# Interface mutations in a minibinder against a bacterial DUF1841 family protein

The starting design was a 92-residue helical minibinder that rested its second and third helices against a bacterial DUF1841 family protein.

Target sequence: MSHVEFADDILDRLRDRDPRFHPKAYLFVLSALHHVMGELDKPRHISGKELAAGVRDLALREFGLLARTVLGHWGVHATDDVGAIVFALVDAGVLVKEEEDKARDFRALFDFEEVFDRNYPWGAGD

Starting design: NDVPIFAAKVRETLEEVERFVERVAAHLSGEDAAFARALFRVARDLLIAQEVSSRRVFESAIEGLATVILVNFPGPPVARILEEMLRDVRAS

The predicted pose of the binder on its target:
């Protein structure tokens, strides 16, 4: 992940809205969004499910067997938390959402223990 | 081709990795130092529990640990320690 930081006033707004998340959690979710969008043939709206899958895939690629530990350190324990981060970024003016997008779209999309620990792809070579 | 690595060598190498992680921790605040140490412990415990016997898988996991530490604690002193660590692991 590159060496990117939020402006101080944006960080203050994010902390005021939700103190649970480390600033790097917000940057990581933005990186995951960029990753998912970069795979598209044409620009389009990314669903919560698609973004959550992007977070899963990027966390496995970047952090491997430590993915759950790193995300947990940042306050991210479930896909619901990814949703909270997205909507905080929208409220801070960093992202734009569609009217039909809801925080509940992120509820329980996958289980972190299952994906990052139990089903970890040992020997995948990445 | 997948070169084997024995459990005793895995444990021996993890002790060396721990010494490098302690050098990283010395550049960090108390809370950050604690997290760097926790990252090592989780990686160690998972590698031992999985009974990793492939050198490629083992080295990839240590490279992953170094990446995670650097992502969380960027900067030249940390990067230099991690580079030295990876050289030693690959040579051992």
């Amino acid at each position: 992940m590159s060496h990117v930081e939020f402006a101080d006033d944006i960080l203050d707004r994010l902390r005021d809205r939700d103190p649970r998340f480390h600033p790097k959690a917000y940057l990581f979710v933005l990186s995951a969004l960029h990753h998912v969008m970069g795979e598209l043939d044409k620009p389009r709206h990314i669903s919560g499910k698609e973004l959550a899958a992007g977070v899963r895939d990027l966390a496995l690629r970047e952090f491997g067997l430590l993915a759950r530990t790193v995300l947990g350190h940042w306050g991210v324990h479930a896909t619901d938390d990814v949703g909270a981060i997205v909507f905080a970024l929208v409220d801070a003016g960093v992202l734009v959402k569609e009217e039909e997008d809801k925080a509940r779209d992120f509820r329980a999309l996958f289980d972190f223990e299952e994906v990052f620990d139990r089903n970890y792809p040992w020997g995948a070579g990445d | 081709n997948d070169v084997p690595i024995f459990a005793a060598k895995v444990r021996e190498t993890l002790e060396e990795v721990e010494r490098f992680v302690e050098r990283v921790a010395a550049h960090l605040s108390g809370e950050d130092a604690a997290f760097a140490r926790a990252l090592f412990r989780v990686a160690r415990d998972l590698l031992i529990a999985q009974e990793v016997s492939s050198r490629r898988v083992f080295e990839s996991a240590i490279e992953g640990l170094a990446t995670v530490i650097l992502v969380n604690f960027p900067g030249p002193p940390v990067a230099r320690i991690l580079e030295e660590m990876l050289r030693d692991v690959r040579a051992s």

All structures and binding outcomes were computed, not measured.

Along binder helix 2, Phe35, Leu39 and Val42 covered a helical stretch of the target from Leu66 to His73. Binder Leu46, Gln50 and Val52 gathered around Trp122 in the target's C-terminal loop. On helix 3, binder Val68 lay against target Phe63 and Leu66.

## Helix 2 along the target's leucines and tryptophan

The first variant changed binder Ala43, which grazed target Leu65 and Leu66, to Gly. Predicted affinity fell relative to the start, which remained the working design. The variant could not be placed reliably, possibly because glycine's flexibility weakened the helix.

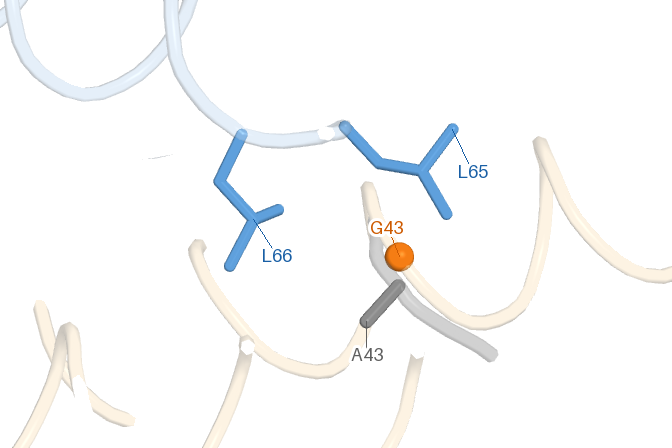
Ala43 to Gly beside target Leu65 and Leu66, with the old side chain gray, the new one orange and target residues blue. Only one of the repeated predictions is pictured each time, with dashes for its possible hydrogen bonds; the discussion ignores those that don't recur across predictions.

Binder Leu39, resting on target Leu66 and Thr69, was changed to Phe. In the model, this looked like a much worse binder than the working design. No dependable pose emerged, and the rigid ring may have been too bulky for the space.

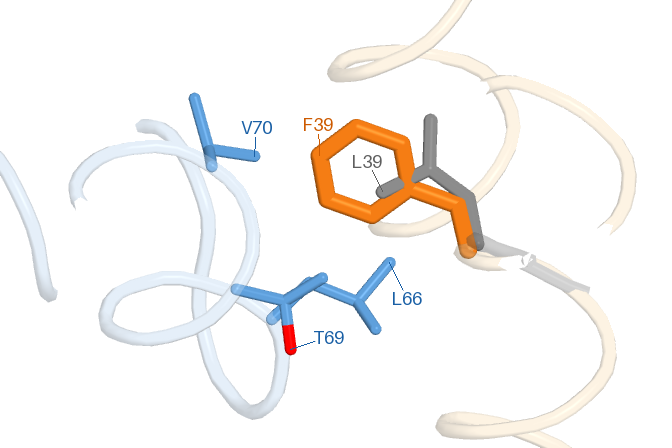
Leu39 to Phe, overlaid on the earlier pose, with target Leu66, Thr69 and Val70.

Binder Gln50 to Trp was paired with Asp88 to Glu. Gln50 had hydrogen-bonded to target Trp122, while Asp88 on helix 4 had no consistent partner. The pair counted as a loss for predicted binding. The pose was uncertain; losing the glutamine's bond was a plausible cause, but neither mutation was tested alone.

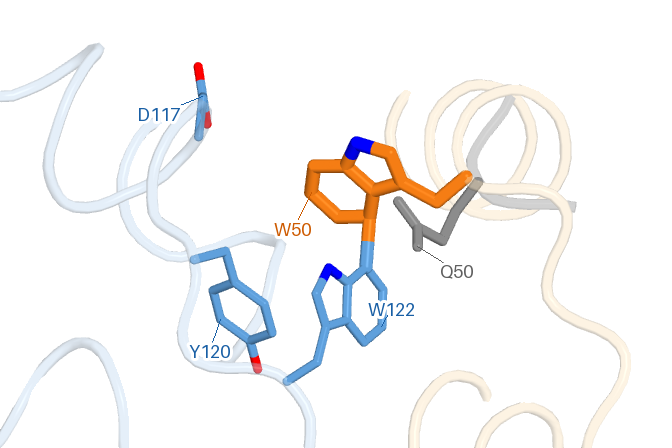
Gln50 to Trp, with target Asp117, Tyr120 and Trp122.

Binder Leu46, in contact with target Leu65 and Trp122, was changed to Thr. Predicted affinity rose, and Thr46 entered the working design. Threonine touched the same residues, so the contacts did not explain the gain, though a smaller side chain may have fitted more easily.

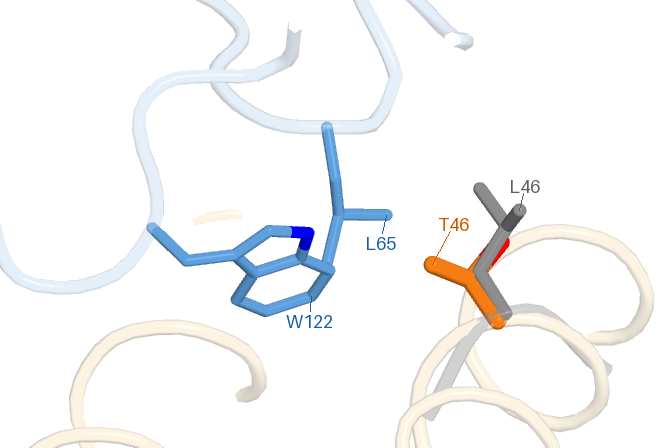
Leu46 to Thr, with target Leu65 and Trp122.

## The ends of the binding face

On binder helix 3, Val57 to Trp was combined with Val71 to Asp. Val57 had touched target Trp122, and Val71 had made a backbone hydrogen bond with target Lys24. The modelled variant looked like a worse binder than the working design. Trp57 also reached target Gly123 and Asp126, and Asp71 kept the backbone bond, so broader contact did not ensure a better prediction.

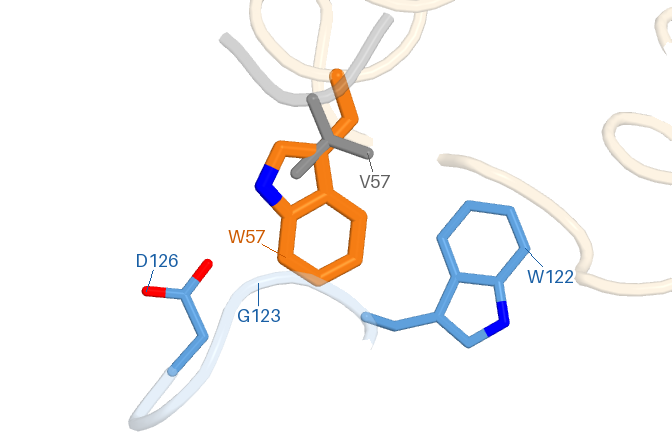
Val57 to Trp, with target Trp122, Gly123 and Asp126.

Binder Phe35, which lay against target Val70 and His73, was changed to His. This was a large loss for predicted binding. The complex had no reliable arrangement, suggesting that a smaller, more polar ring could not replace the phenyl group.

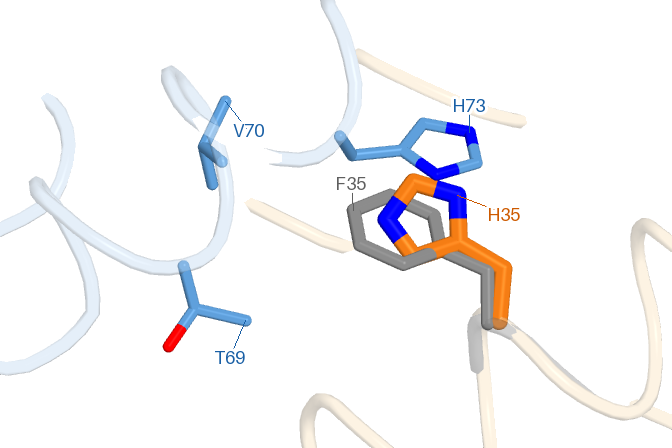
Phe35 to His, overlaid on the earlier pose, with target Thr69, Val70 and His73.

The next variant took the same Phe35 to Gln. Computed affinity fell steeply. The pose was again unresolved, and a flexible amide probably covered this partly nonpolar patch poorly.

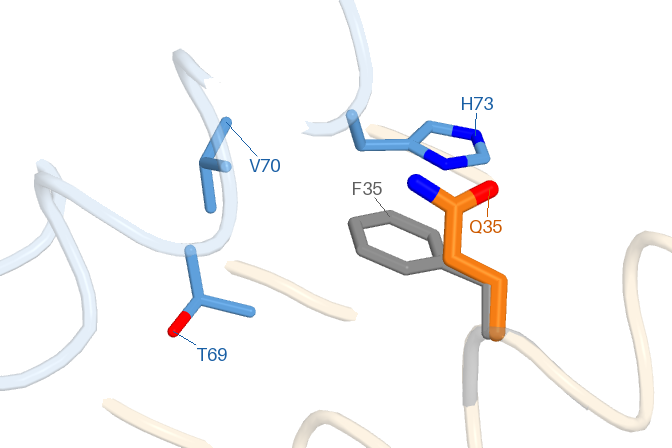
Phe35 to Gln, overlaid on the earlier pose, with target Thr69, Val70 and His73.

## Around target Tyr120, Trp122 and His73

Binder Ala61 on helix 3, which only brushed target Leu65, was changed to Glu. The variant looked like a better binder in the model and became the working design. Glu61 lay against target Leu65, Tyr120 and Trp122 and hydrogen-bonded to Tyr120. Its longer chain probably filled unused space while offering the tyrosine an acceptor.

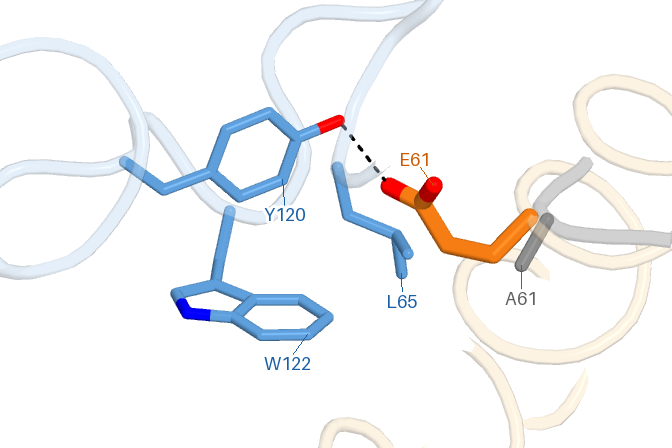
Ala61 to Glu, with target Leu65, Tyr120 and Trp122.

Binder Phe20 to His was made with Gln50 to Arg. Phe20 on helix 1 had no regular target contact, whereas Gln50 bonded to target Trp122. Together they were a heavy loss for predicted binding. Arg50 still touched the tryptophan but lost the hydrogen bond, and His20 gained no partner. Either the missing bond or a disturbed binder fold could have been responsible.

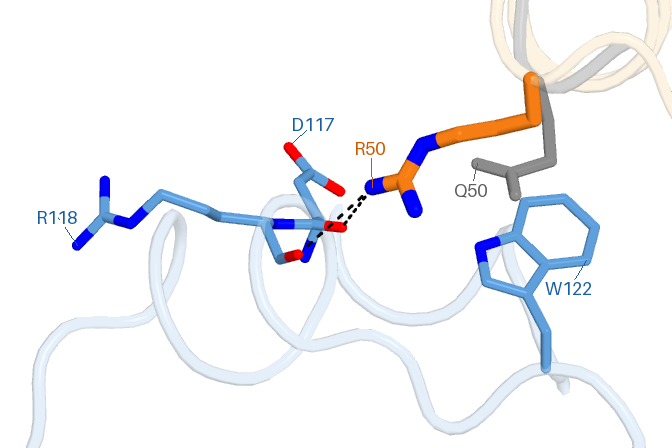
Gln50 to Arg, with target Asp117, Arg118 and Trp122.

Binder Phe35 to Gln was then repeated in the Glu61 background, where the ring rested on target His73. Predicted affinity dropped sharply. No pose could be trusted, consistent with a continuing need for the hydrophobic ring.

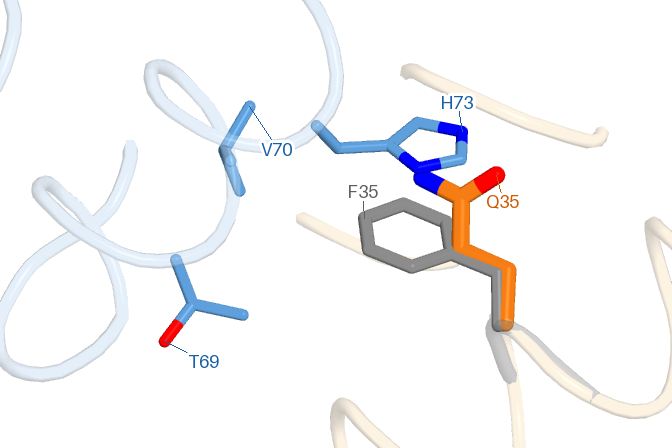
Phe35 to Gln, superimposed on the earlier pose, near target Thr69, Val70 and His73.

## The target's C-terminal segment

Binder Val42 to Arg was combined with Ser60 to Arg. Val42 had touched target Leu66, and Ser60 had no lasting contact. The modelled variant looked like a much better binder, and both mutations were carried forward. Arg42 kept the Leu66 contact and formed a salt bridge with target Asp117, while Arg60 lay against target Ala124 and hydrogen-bonded to its backbone. Long, positive side chains plausibly suited this acidic end of the target.

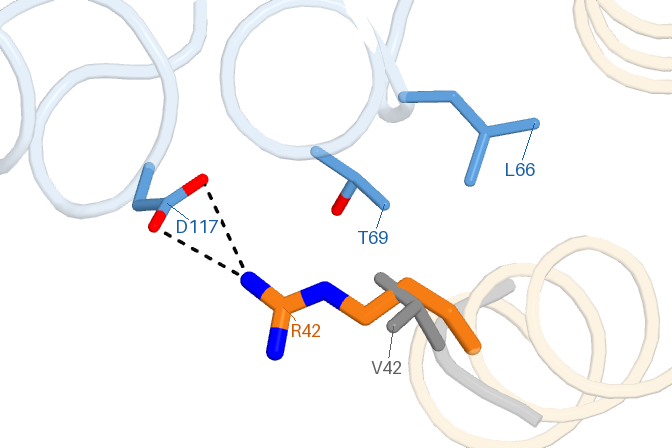
Val42 to Arg, with target Leu66, Thr69 and Asp117.

Reverting binder Arg60 to Ser changed only the partner of target Ala124. This was a major loss for predicted binding. Ser60 made no steady contact, and binder Arg56 and Glu61 lost their bonds to the backbone of target Gly123 and Leu65, respectively. Arg60 therefore mattered in its own right, perhaps by steadying the target's tail.

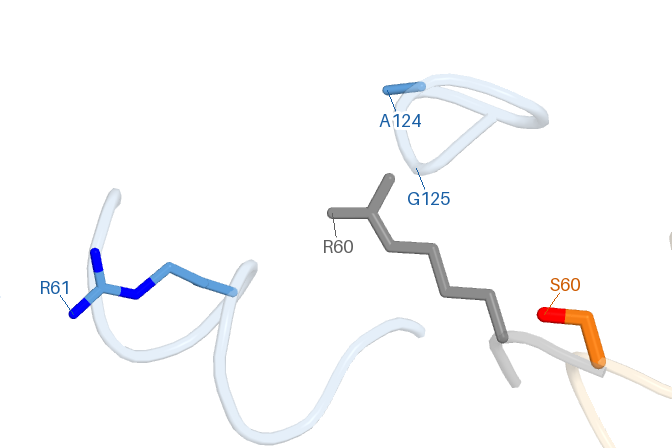
Arg60 to Ser, with target Arg61, Ala124 and Gly125.

Binder Phe35 to Lys was paired with Thr46 to Leu. Phe35 had contacted target His73, and Thr46 target Leu65 and Trp122. Expected affinity fell far below that of the working design. Lys35 found no stable partner, and Leu46 touched only target Leu65. Both mutations may have contributed, given the earlier results at these positions.

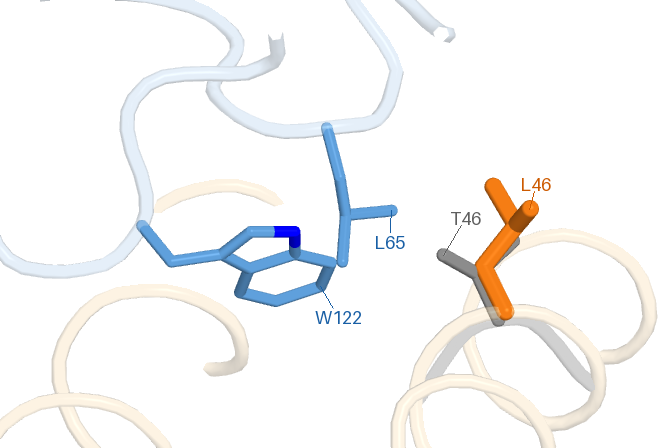
Thr46 to Leu, with target Leu65 and Trp122.

Binder Glu61, by now hydrogen-bonded to target Tyr120 and the backbone of target Leu65, was changed to Tyr. The prediction indicated a much worse binder. Tyr61 retained the packing and the Tyr120 bond but not the backbone bond, and binder Arg56 and Val57 lost contacts with the tail. A carboxylate apparently served both partners better than a bulky phenol.

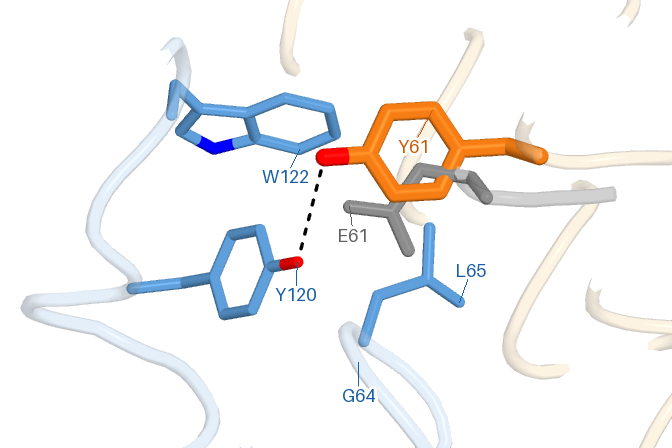
Glu61 to Tyr, with target Gly64, Leu65, Tyr120 and Trp122.

## Along helix 3 and its neighbors

Binder Gln50 to Phe accompanied Thr67 to Arg. Gln50 had bonded to target Trp122, and Thr67 had rested on target Glu62 and Phe63. The combination was a large loss for modelled binding. Phe50 touched the tryptophan without a hydrogen bond, while Arg67 traded its packing for a bond to the backbone of target Glu62. Either exchange could have been costly.

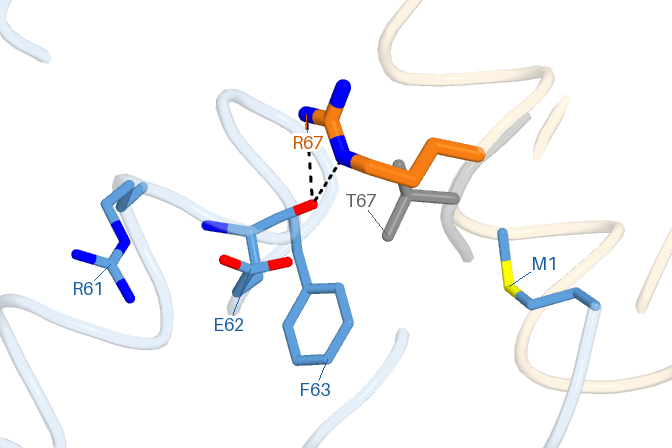
Thr67 to Arg, with target Met1, Arg61, Glu62 and Phe63.

Binder Ala43 to Val was made with Val68 to Ile. Ala43 had lightly touched target Leu65 and Leu66, while Val68 sat against target Phe63, Leu66 and Val70. Predicted affinity fell steeply. Val43 pressed on target Leu66, Ile68 lost target Val70, and binder Gln50 lost its hydrogen bond. Extra bulk at either site may have shifted a closely fitted interface.

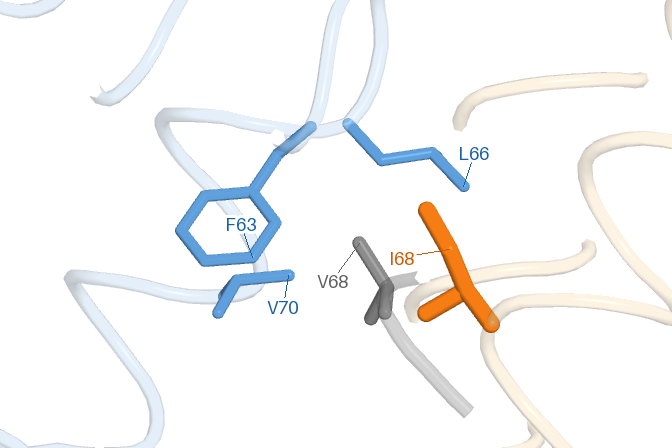
Val68 to Ile, with target Phe63, Leu66 and Val70.

Binder Arg56, which bonded to the backbone of target Gly123 and formed a salt bridge with target Asp126, was changed to Asn. In the model, this looked like neither a better nor a worse binder, and Arg56 was retained. Asn56 made no persistent contact, suggesting that the arginine's interactions, probably exposed to water, added little.

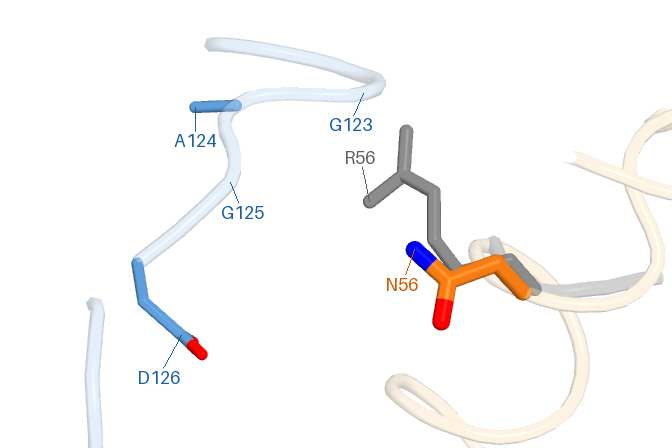
Arg56 to Asn, with target Gly123, Ala124, Gly125 and Asp126.

Binder Val71, which touched target Trp74 and made a backbone bond with target Lys24, was changed to Asp on its own. This was a severe loss for predicted binding. Asp71 only grazed Lys24 and no longer met Trp74. A charge was probably unsuited to this aromatic neighbor, and may also have hurt the earlier variant containing Asp71.

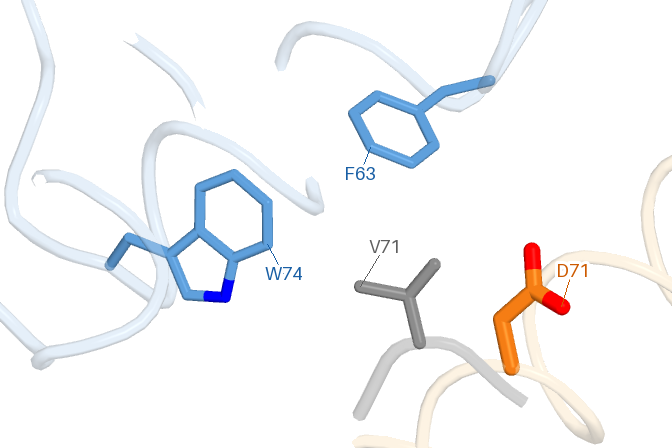
Val71 to Asp, with target Phe63 and Trp74.

## The assembled interface

The best design carried Val42 to Arg, Leu46 to Thr, Ser60 to Arg and Ala61 to Glu. It was predicted to bind far better than the start, with a confidently modelled interface.

Final design: NDVPIFAAKVRETLEEVERFVERVAAHLSGEDAAFARALFRRARDTLIAQEVSSRRVFEREIEGLATVILVNFPGPPVARILEEMLRDVRAS

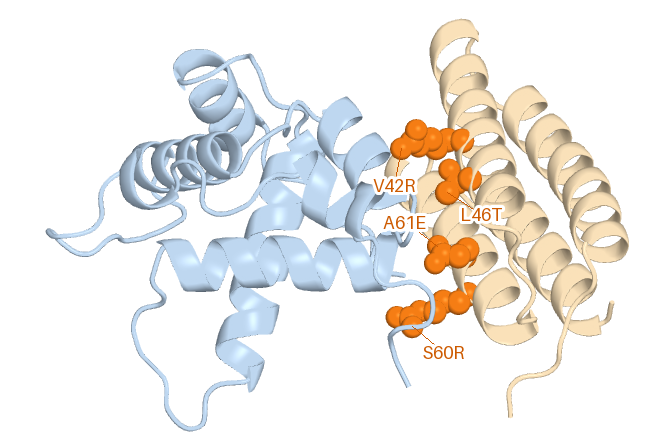
The final complex, with the target pale blue, the binder pale orange and side chains that differ from the start as orange spheres.

The predictions favored a closely fitted nonpolar surface over target Phe63 to Trp74, supplied by binder Phe35, Leu39, Ala43, Val68 and Val71. They disfavored polar replacements at 35, a phenyl ring at 39, glycine at 43, a negative charge at 71, and enlarging 43 and 68 together.

Toward the target's C-terminal segment, they favored polar binder side chains of suitable reach: a compact Thr46, a Glu61 able to bond to both target Tyr120 and the target backbone, and a long Arg60 reaching target Ala124. Arg42 opposite target Asp117 and Gln50 beside target Trp122 belonged to the preferred design, although neither was mutated alone, while binder Arg56 appeared dispensable. Every variant that put a large aromatic residue at binder position 50, 57 or 61 was predicted to bind less well.